Biochemist: One residue stands out at this site: an arginine on a target helix, with greasy side chains close by. The target is a VRR-NUC domain protein from an uncultured Caudovirales phage, and the binder is a small helical protein. Here are the two sequences.
Target: MVTTVSEHLEQARVVMWFRQTYPDTLIFAIPNGGLRFKSQALKLKVEGVVPGIPDLFIPAWRVWVEMKKAKGGVLSKEQQLMIKYLQSVNYCVIVGHGAEDAINQLRNQHEIMQRLQAL
Starting binder: NLREEIDRLFELLEDIKDSGNIDFRDDIEQQAARIVEKLDSESELSYLMQILRQFAGKLAEKFPDKREEIDDQADEIKERVAKEFEKKIEENQ

The two are predicted to dock like this:
Amino acid sequence: MVTTVSEHLEQARVVMWFRQTYPDTLIFAIPNGGLRFKSQALKLKVEGVVPGIPDLFIPAWRVWVEMKKAKGGVLSKEQQLMIKYLQSVNYCVIVGHGAEDAINQLRNQHEIMQRLQAL
Amino acid sequence: NLREEIDRLFELLEDIKDSGNIDFRDDIEQQAARIVEKLDSESELSYLMQILRQFAGKLAEKFPDKREEIDDQADEIKERVAKEFEKKIEENQ
């Protein structure tokens, strides 16, 4: 995915907040874009880059995060199919429309995990 | 609202765990249907699916001789929930 400057900043805000809030839990980004030349995009594809993979992954939570603009963010067909696939193999996928929305959903996910552990 | 329905789901899950009554499909499906009526997005659906998946896993750990029955019910609930959400999306178009 190619992100705009404002989407890049929103993603960085989510990562910074997450690391501050959950310092012992890994979150990392999947670098899926920004290439200007088609030959470089082809090389990355044969090296295993997959269109539609979400922007961030939290392994311990089994949660993927797709970052979108706060307004007007639309999932591509490739992203929709990837989300459906990831859900079918028991991952949670959060689609965050801006950093504030993504952060709220991640807080909710952590709360649910805690409630399930307490059962 | 959605939070209230999620709270009711967790109350039901706690009752199932405490009682050991692993014949839970109909009860959870009814509560899940009320939740689906309140869902607005794929992210919220995935959240419900995560609750169901993790509960089934925890219940199967507690009653390992019933793992297949627990997993089968959880799979049926998830399939039903996915179909109900899909129907809701079609009706809202």
What does the parent place around that arginine?

Structural biologist: The arginine is R115 of the target. The binder's D7 forms a salt bridge with it, and the binder's F10 lies against it and its neighbors I112 and L116. Nearby, the binder's R3 pairs with the target's E111. Further along, helix 3 of the binder reaches the strand around the target's V93. All of this is computed: a model predicts the structures and judges binding from the interface, and nothing has been measured.

Biochemist: Start in helix 1. If you tried F10V together with L13H in the binder, what outcome for binding would you anticipate?

Structural biologist: A decline, by prediction, so the parent stays. F10 covers I112, R115 and L116, while L13 only skims L119. The model places neither new side chain with confidence, so there are no new contacts to read. Valine is smaller than phenylalanine and histidine is more polar than leucine, either of which may cost packing, but the pair can't say which matters.

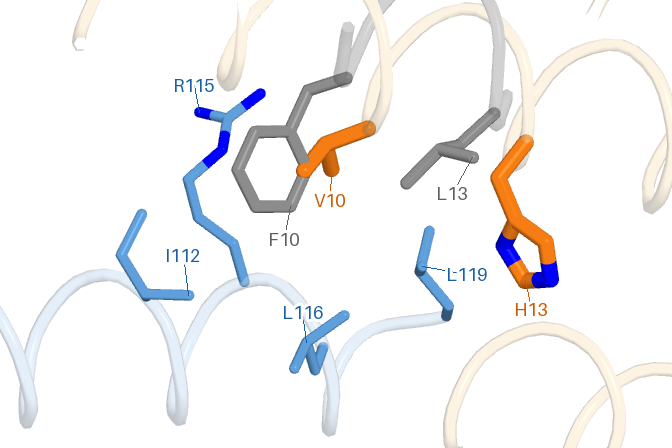
Close-up of F10V and L13H, with the old side chains in gray, the new ones in orange, and the target's I112, R115, L116 and L119 in blue. Throughout, dashed lines are the polar contacts of just the one model drawn; the text follows the consensus of the predictions, so the two can differ.

Biochemist: Classify the effect of R3I plus F10E on binding to the target as increased, decreased, or unchanged.

Structural biologist: Decreased, the model predicts, and the parent is kept. In the parent, R3 holds a salt bridge with E111. Isoleucine carries no charge, so it can't replace that. Glutamate at 10 puts a charge where a greasy ring sat. The variant's pose is uncertain, and the two losses can't be separated.

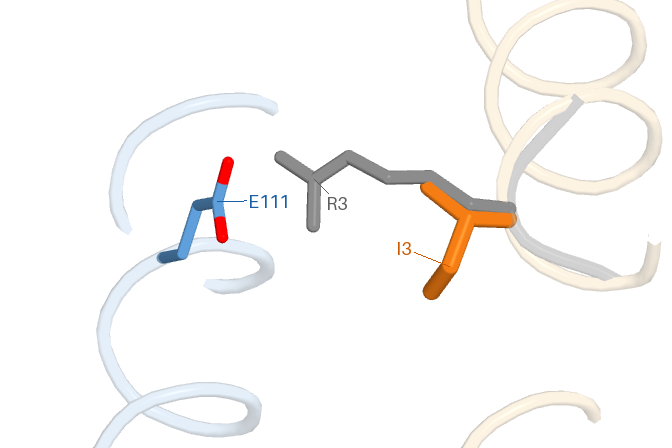
Close-up of R3I from the R3I and F10E variant, laid onto the earlier design's pose, with the target's E111.

Biochemist: Now F10V alone. Rate it as positive, negative, or null for affinity.

Structural biologist: Negative, most likely, on the model's reading. The parent is unchanged. With L13 left in place, this shows that F10V is predicted to hurt by itself. Valine is still hydrophobic, so the likely problem is its smaller size or the missing ring. Again the model gives no trustworthy placement for it.

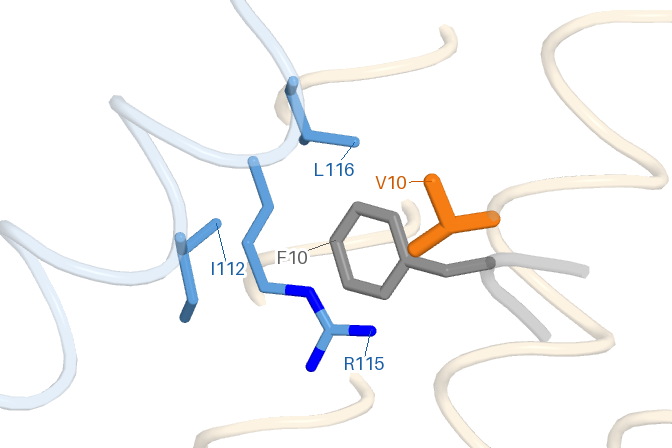
Close-up of F10V, with the target's I112, R115 and L116.

Biochemist: Will the target be bound less tightly after F10N?

Structural biologist: Yes, less tightly, as predicted, and the parent stays. Asparagine is small and polar, probably a poor substitute for a ring resting on I112 and L116. Its position at the interface is also uncertain.

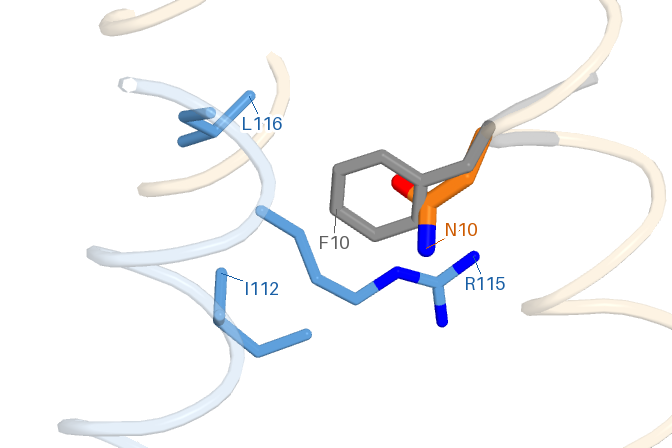
Close-up of F10N, laid onto the earlier design's pose, with the target's I112, R115 and L116.

Biochemist: Move to the loop before helix 3. Does S41T leave binding unchanged?

Structural biologist: No, predicted binding goes up, and this variant becomes the parent. Yet residue 41 has no steady contact with the target, either as serine or as threonine. The changes lie elsewhere: Y47 now bonds to the backbone of Q105, and Q50 reaches Q109 and L116, while R53 loses its bond to the backbone of N90 and F55 leaves L119. Those contacts don't clearly explain the gain.

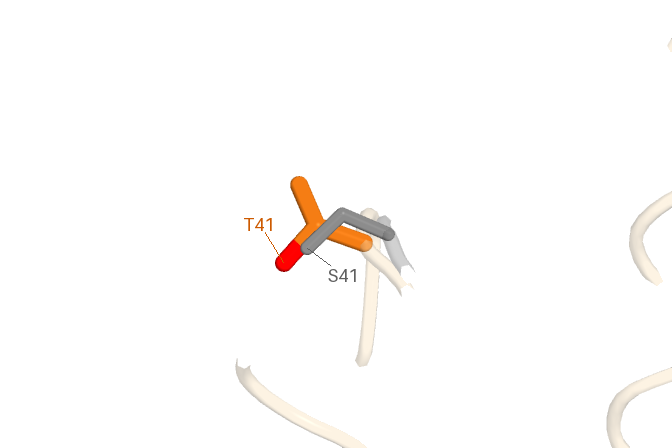
Close-up of S41T, where no target residue is close enough to be drawn.

Biochemist: On that new parent, if you tried S43T with Y47Q, both in helix 3, what outcome for binding would you anticipate?

Structural biologist: An improvement, by prediction, and both mutations are carried forward. T43 keeps serine's hydrogen bonds to Q105 and to the backbone of V95, and adds contact with I94 and Q105. Q47 gives up tyrosine's bond to the backbone of Q105 but gains one to Q109, and still rests on I112. Threonine's extra methyl may help, but the two mutations arrive together, so neither earns the credit.

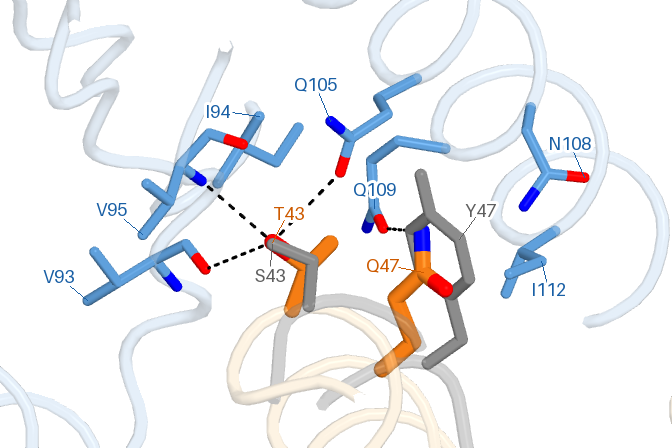
Close-up of S43T and Y47Q, with the target's V93, I94, V95, Q105, N108, Q109 and I112.

Biochemist: Back to helix 1. Classify the effect of F10Y plus E14S on binding as increased, decreased, or unchanged.

Structural biologist: Unchanged, according to the model, so the parent stays. Y10 meets the same three residues as F10 does in this parent: R115, L116 and L119. S14, like E14, only brushes L119. Tyrosine keeps the aromatic ring, which may be why the pair is tolerated, though opposite small effects could also cancel.

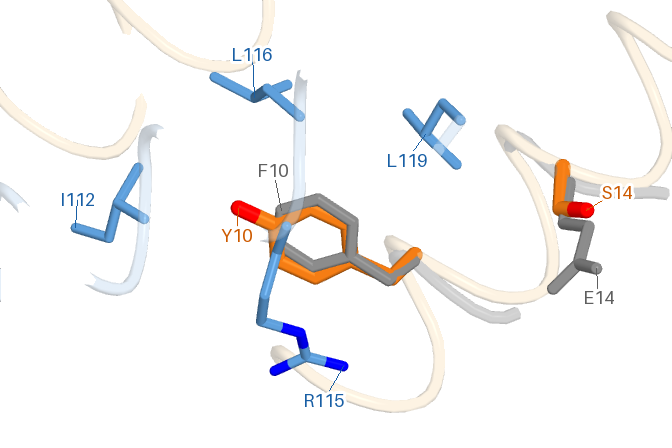
Close-up of F10Y and E14S, with the target's I112, R115, L116 and L119.

Biochemist: Rate Q47T as positive, negative, or null for affinity.

Structural biologist: Null, most likely, in the model's estimate, and the parent is kept. T47 holds on to both of glutamine's contacts, the hydrogen bond to Q109 and the touch on I112. Both side chains are polar and able to hydrogen-bond, which fits the lack of change.

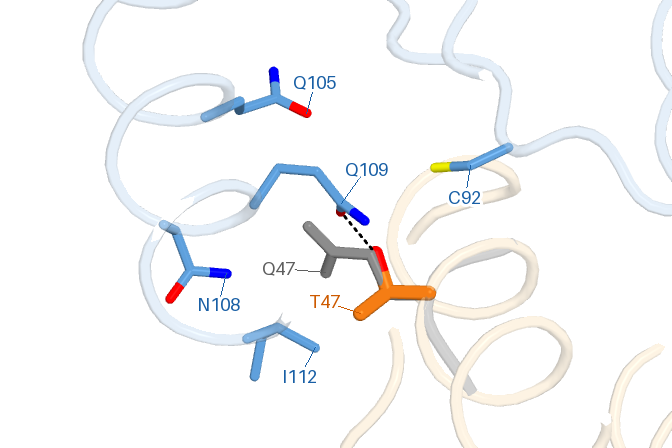
Close-up of Q47T, with the target's C92, Q105, N108, Q109 and I112.

Biochemist: Near the end of helix 3, will the target be bound less tightly after F55Y?

Structural biologist: Yes, less tightly, the prediction says, and the parent stays. F55 lightly touches L116 and L119, whereas Y55 sits more firmly on L119 alone. The contacts give no clear reason. One possibility is that tyrosine's added hydroxyl is unwelcome beside leucines.

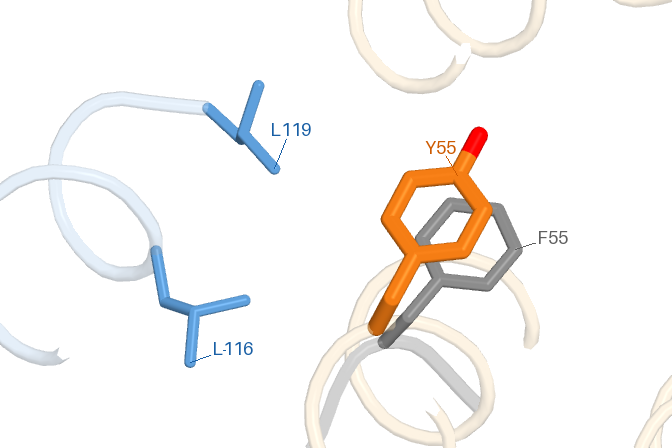
Close-up of F55Y, with the target's L116 and L119.

Biochemist: Does S46I leave binding unchanged?

Structural biologist: No, predicted binding goes down, and the parent remains. S46 hydrogen-bonds to Q87 and to the backbone of V93, and also touches C92. I46 lies against Q87 and C92, but its side chain can't hydrogen-bond, so both bonds vanish. That loss is the likely cause. T43 also loses its bond to the backbone of V95.

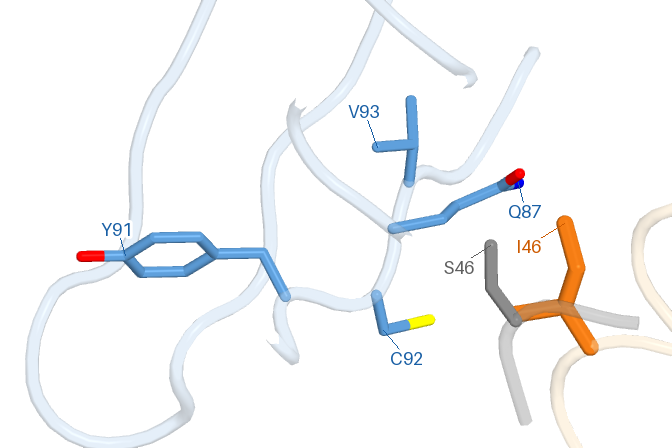
Close-up of S46I, with the target's Q87, Y91, C92 and V93.

Biochemist: If you tried F10I in the binder, what outcome for binding would you anticipate?

Structural biologist: A decline, in the model's view, with no change of parent. I10 keeps R115 but leaves L116 and L119. E14 gains a salt bridge with R115 and R3 a hydrogen bond to N108, yet the prediction still falls. Isoleucine is greasy but has no ring, so hydrophobicity alone seems not to be enough here.

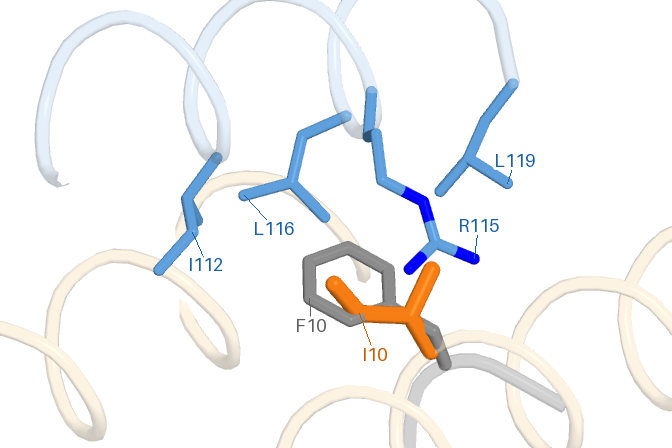
Close-up of F10I, with the target's I112, R115, L116 and L119.

Biochemist: In helix 3, classify the effect of Q50V plus R53W on binding as increased, decreased, or unchanged.

Structural biologist: Unchanged, as modelled, so the parent stays. Q50 hydrogen-bonds to Q109 and to the backbone of W61; V50 trades both for contact with C92. R53 rests on N90 with its positive charge near that of R62, and W53 covers both residues without the charge. Losses and gains may balance, but the pair doesn't show how each mutation acts.

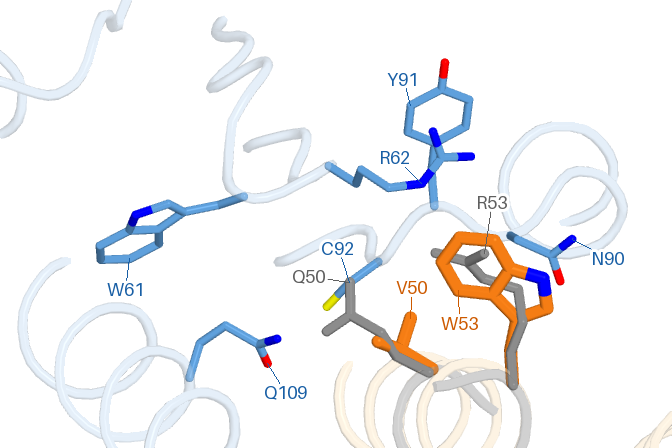
Close-up of Q50V and R53W, with the target's W61, R62, N90, Y91, C92 and Q109.

Biochemist: Rate Q50F, by itself, as positive, negative, or null for affinity.

Structural biologist: Positive, most likely, and by a large margin in the prediction. It becomes the new parent. F50 gives up the same two hydrogen bonds, but it spreads over C92, M113 and L116. A large hydrophobic side chain probably suits that greasy patch better than glutamine does. R53 also gains a hydrogen bond to N90, and M49 now touches Q87.

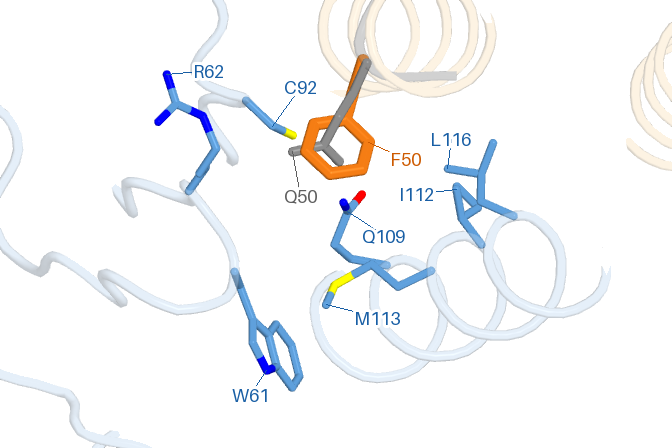
Close-up of Q50F, with the target's W61, R62, C92, Q109, I112, M113 and L116.

Biochemist: With F50 in place, will the target be bound less tightly after R53Q?

Structural biologist: No, equally tightly, by prediction, and the parent is kept. Q53 still lies against N90 but loses arginine's hydrogen bond to it. That bond, and the positive charge, appear to matter little here.

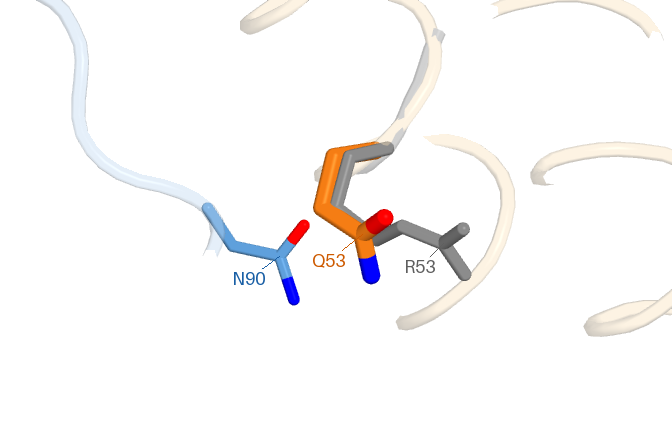
Close-up of R53Q, with the target's N90.

Biochemist: Does F10M leave binding unchanged?

Structural biologist: No, binding goes down, and the predicted drop is large. The parent stays. M10 still reaches R115 and L116 but not L119, and L13 leaves L119 too. Methionine is long and greasy, so what it most plainly lacks is the aromatic ring.

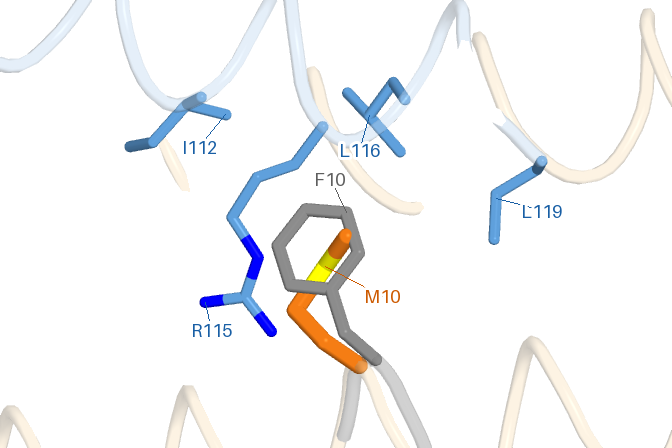
Close-up of F10M, with the target's I112, R115, L116 and L119.

Biochemist: Finally, helix 4. If you tried E86D, what outcome for binding would you anticipate?

Structural biologist: Essentially no change, the model suggests, so the parent stands. D86 keeps the salt bridge with K84, as expected from a side chain with the same charge. E42 loses its hydrogen bond to Q87, with no visible penalty.

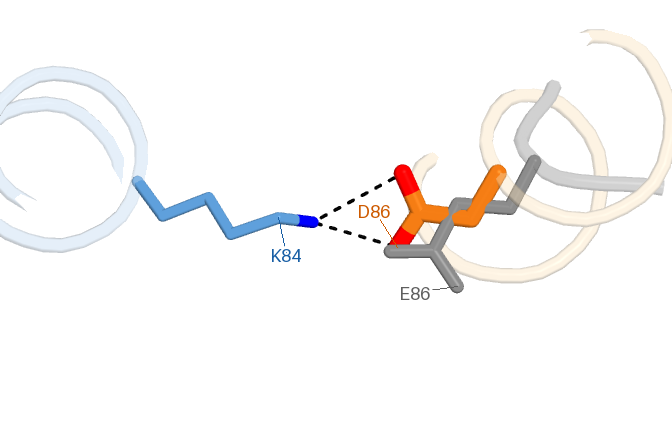
Close-up of E86D, with the target's K84.

Biochemist: So which design finishes on top?

Structural biologist: The parent carrying S41T, S43T, Y47Q and Q50F, predicted to be far better than the start.
Final binder: NLREEIDRLFELLEDIKDSGNIDFRDDIEQQAARIVEKLDTETELSQLMFILRQFAGKLAEKFPDKREEIDDQADEIKERVAKEFEKKIEENQ

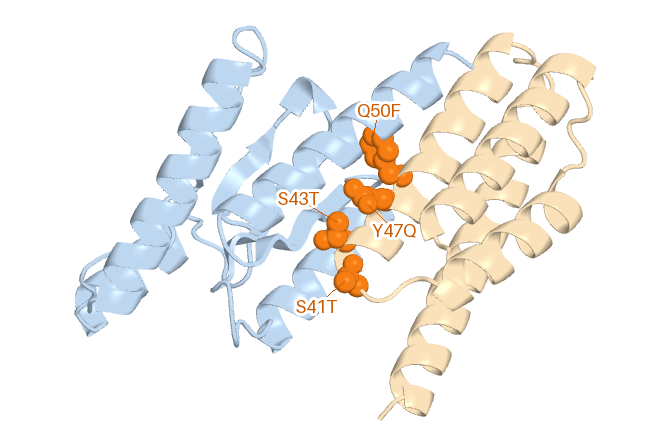
The whole final complex, with the target in pale blue, the binder in pale orange, and the side chains that differ from the start as orange spheres.

Biochemist: What does this target want from a binder?

Structural biologist: The predictions favor an aromatic side chain at position 10, beside R115, L116 and L119. Phenylalanine serves, and tyrosine is tolerated alongside E14S; valine, isoleucine, methionine and asparagine all lose ground. At 50, they favor a large hydrophobic side chain against C92, M113 and L116. At 46, they favor a small polar one that bonds to Q87 and the backbone of V93, so avoid isoleucine there. At 55, keep phenylalanine rather than tyrosine.

Biochemist: And the rest?

Structural biologist: Position 47 accepts glutamine or threonine facing Q109, and 53 accepts arginine or glutamine beside N90. An acid at 86 suits K84, whether glutamate or aspartate. Threonine at 43 looks promising but was never separated from Y47Q, and the benefit of threonine at 41 remains unexplained. Keeping R3 opposite E111 and D7 opposite R115 makes sense on charge, but R3 was changed only together with F10, and D7 never was.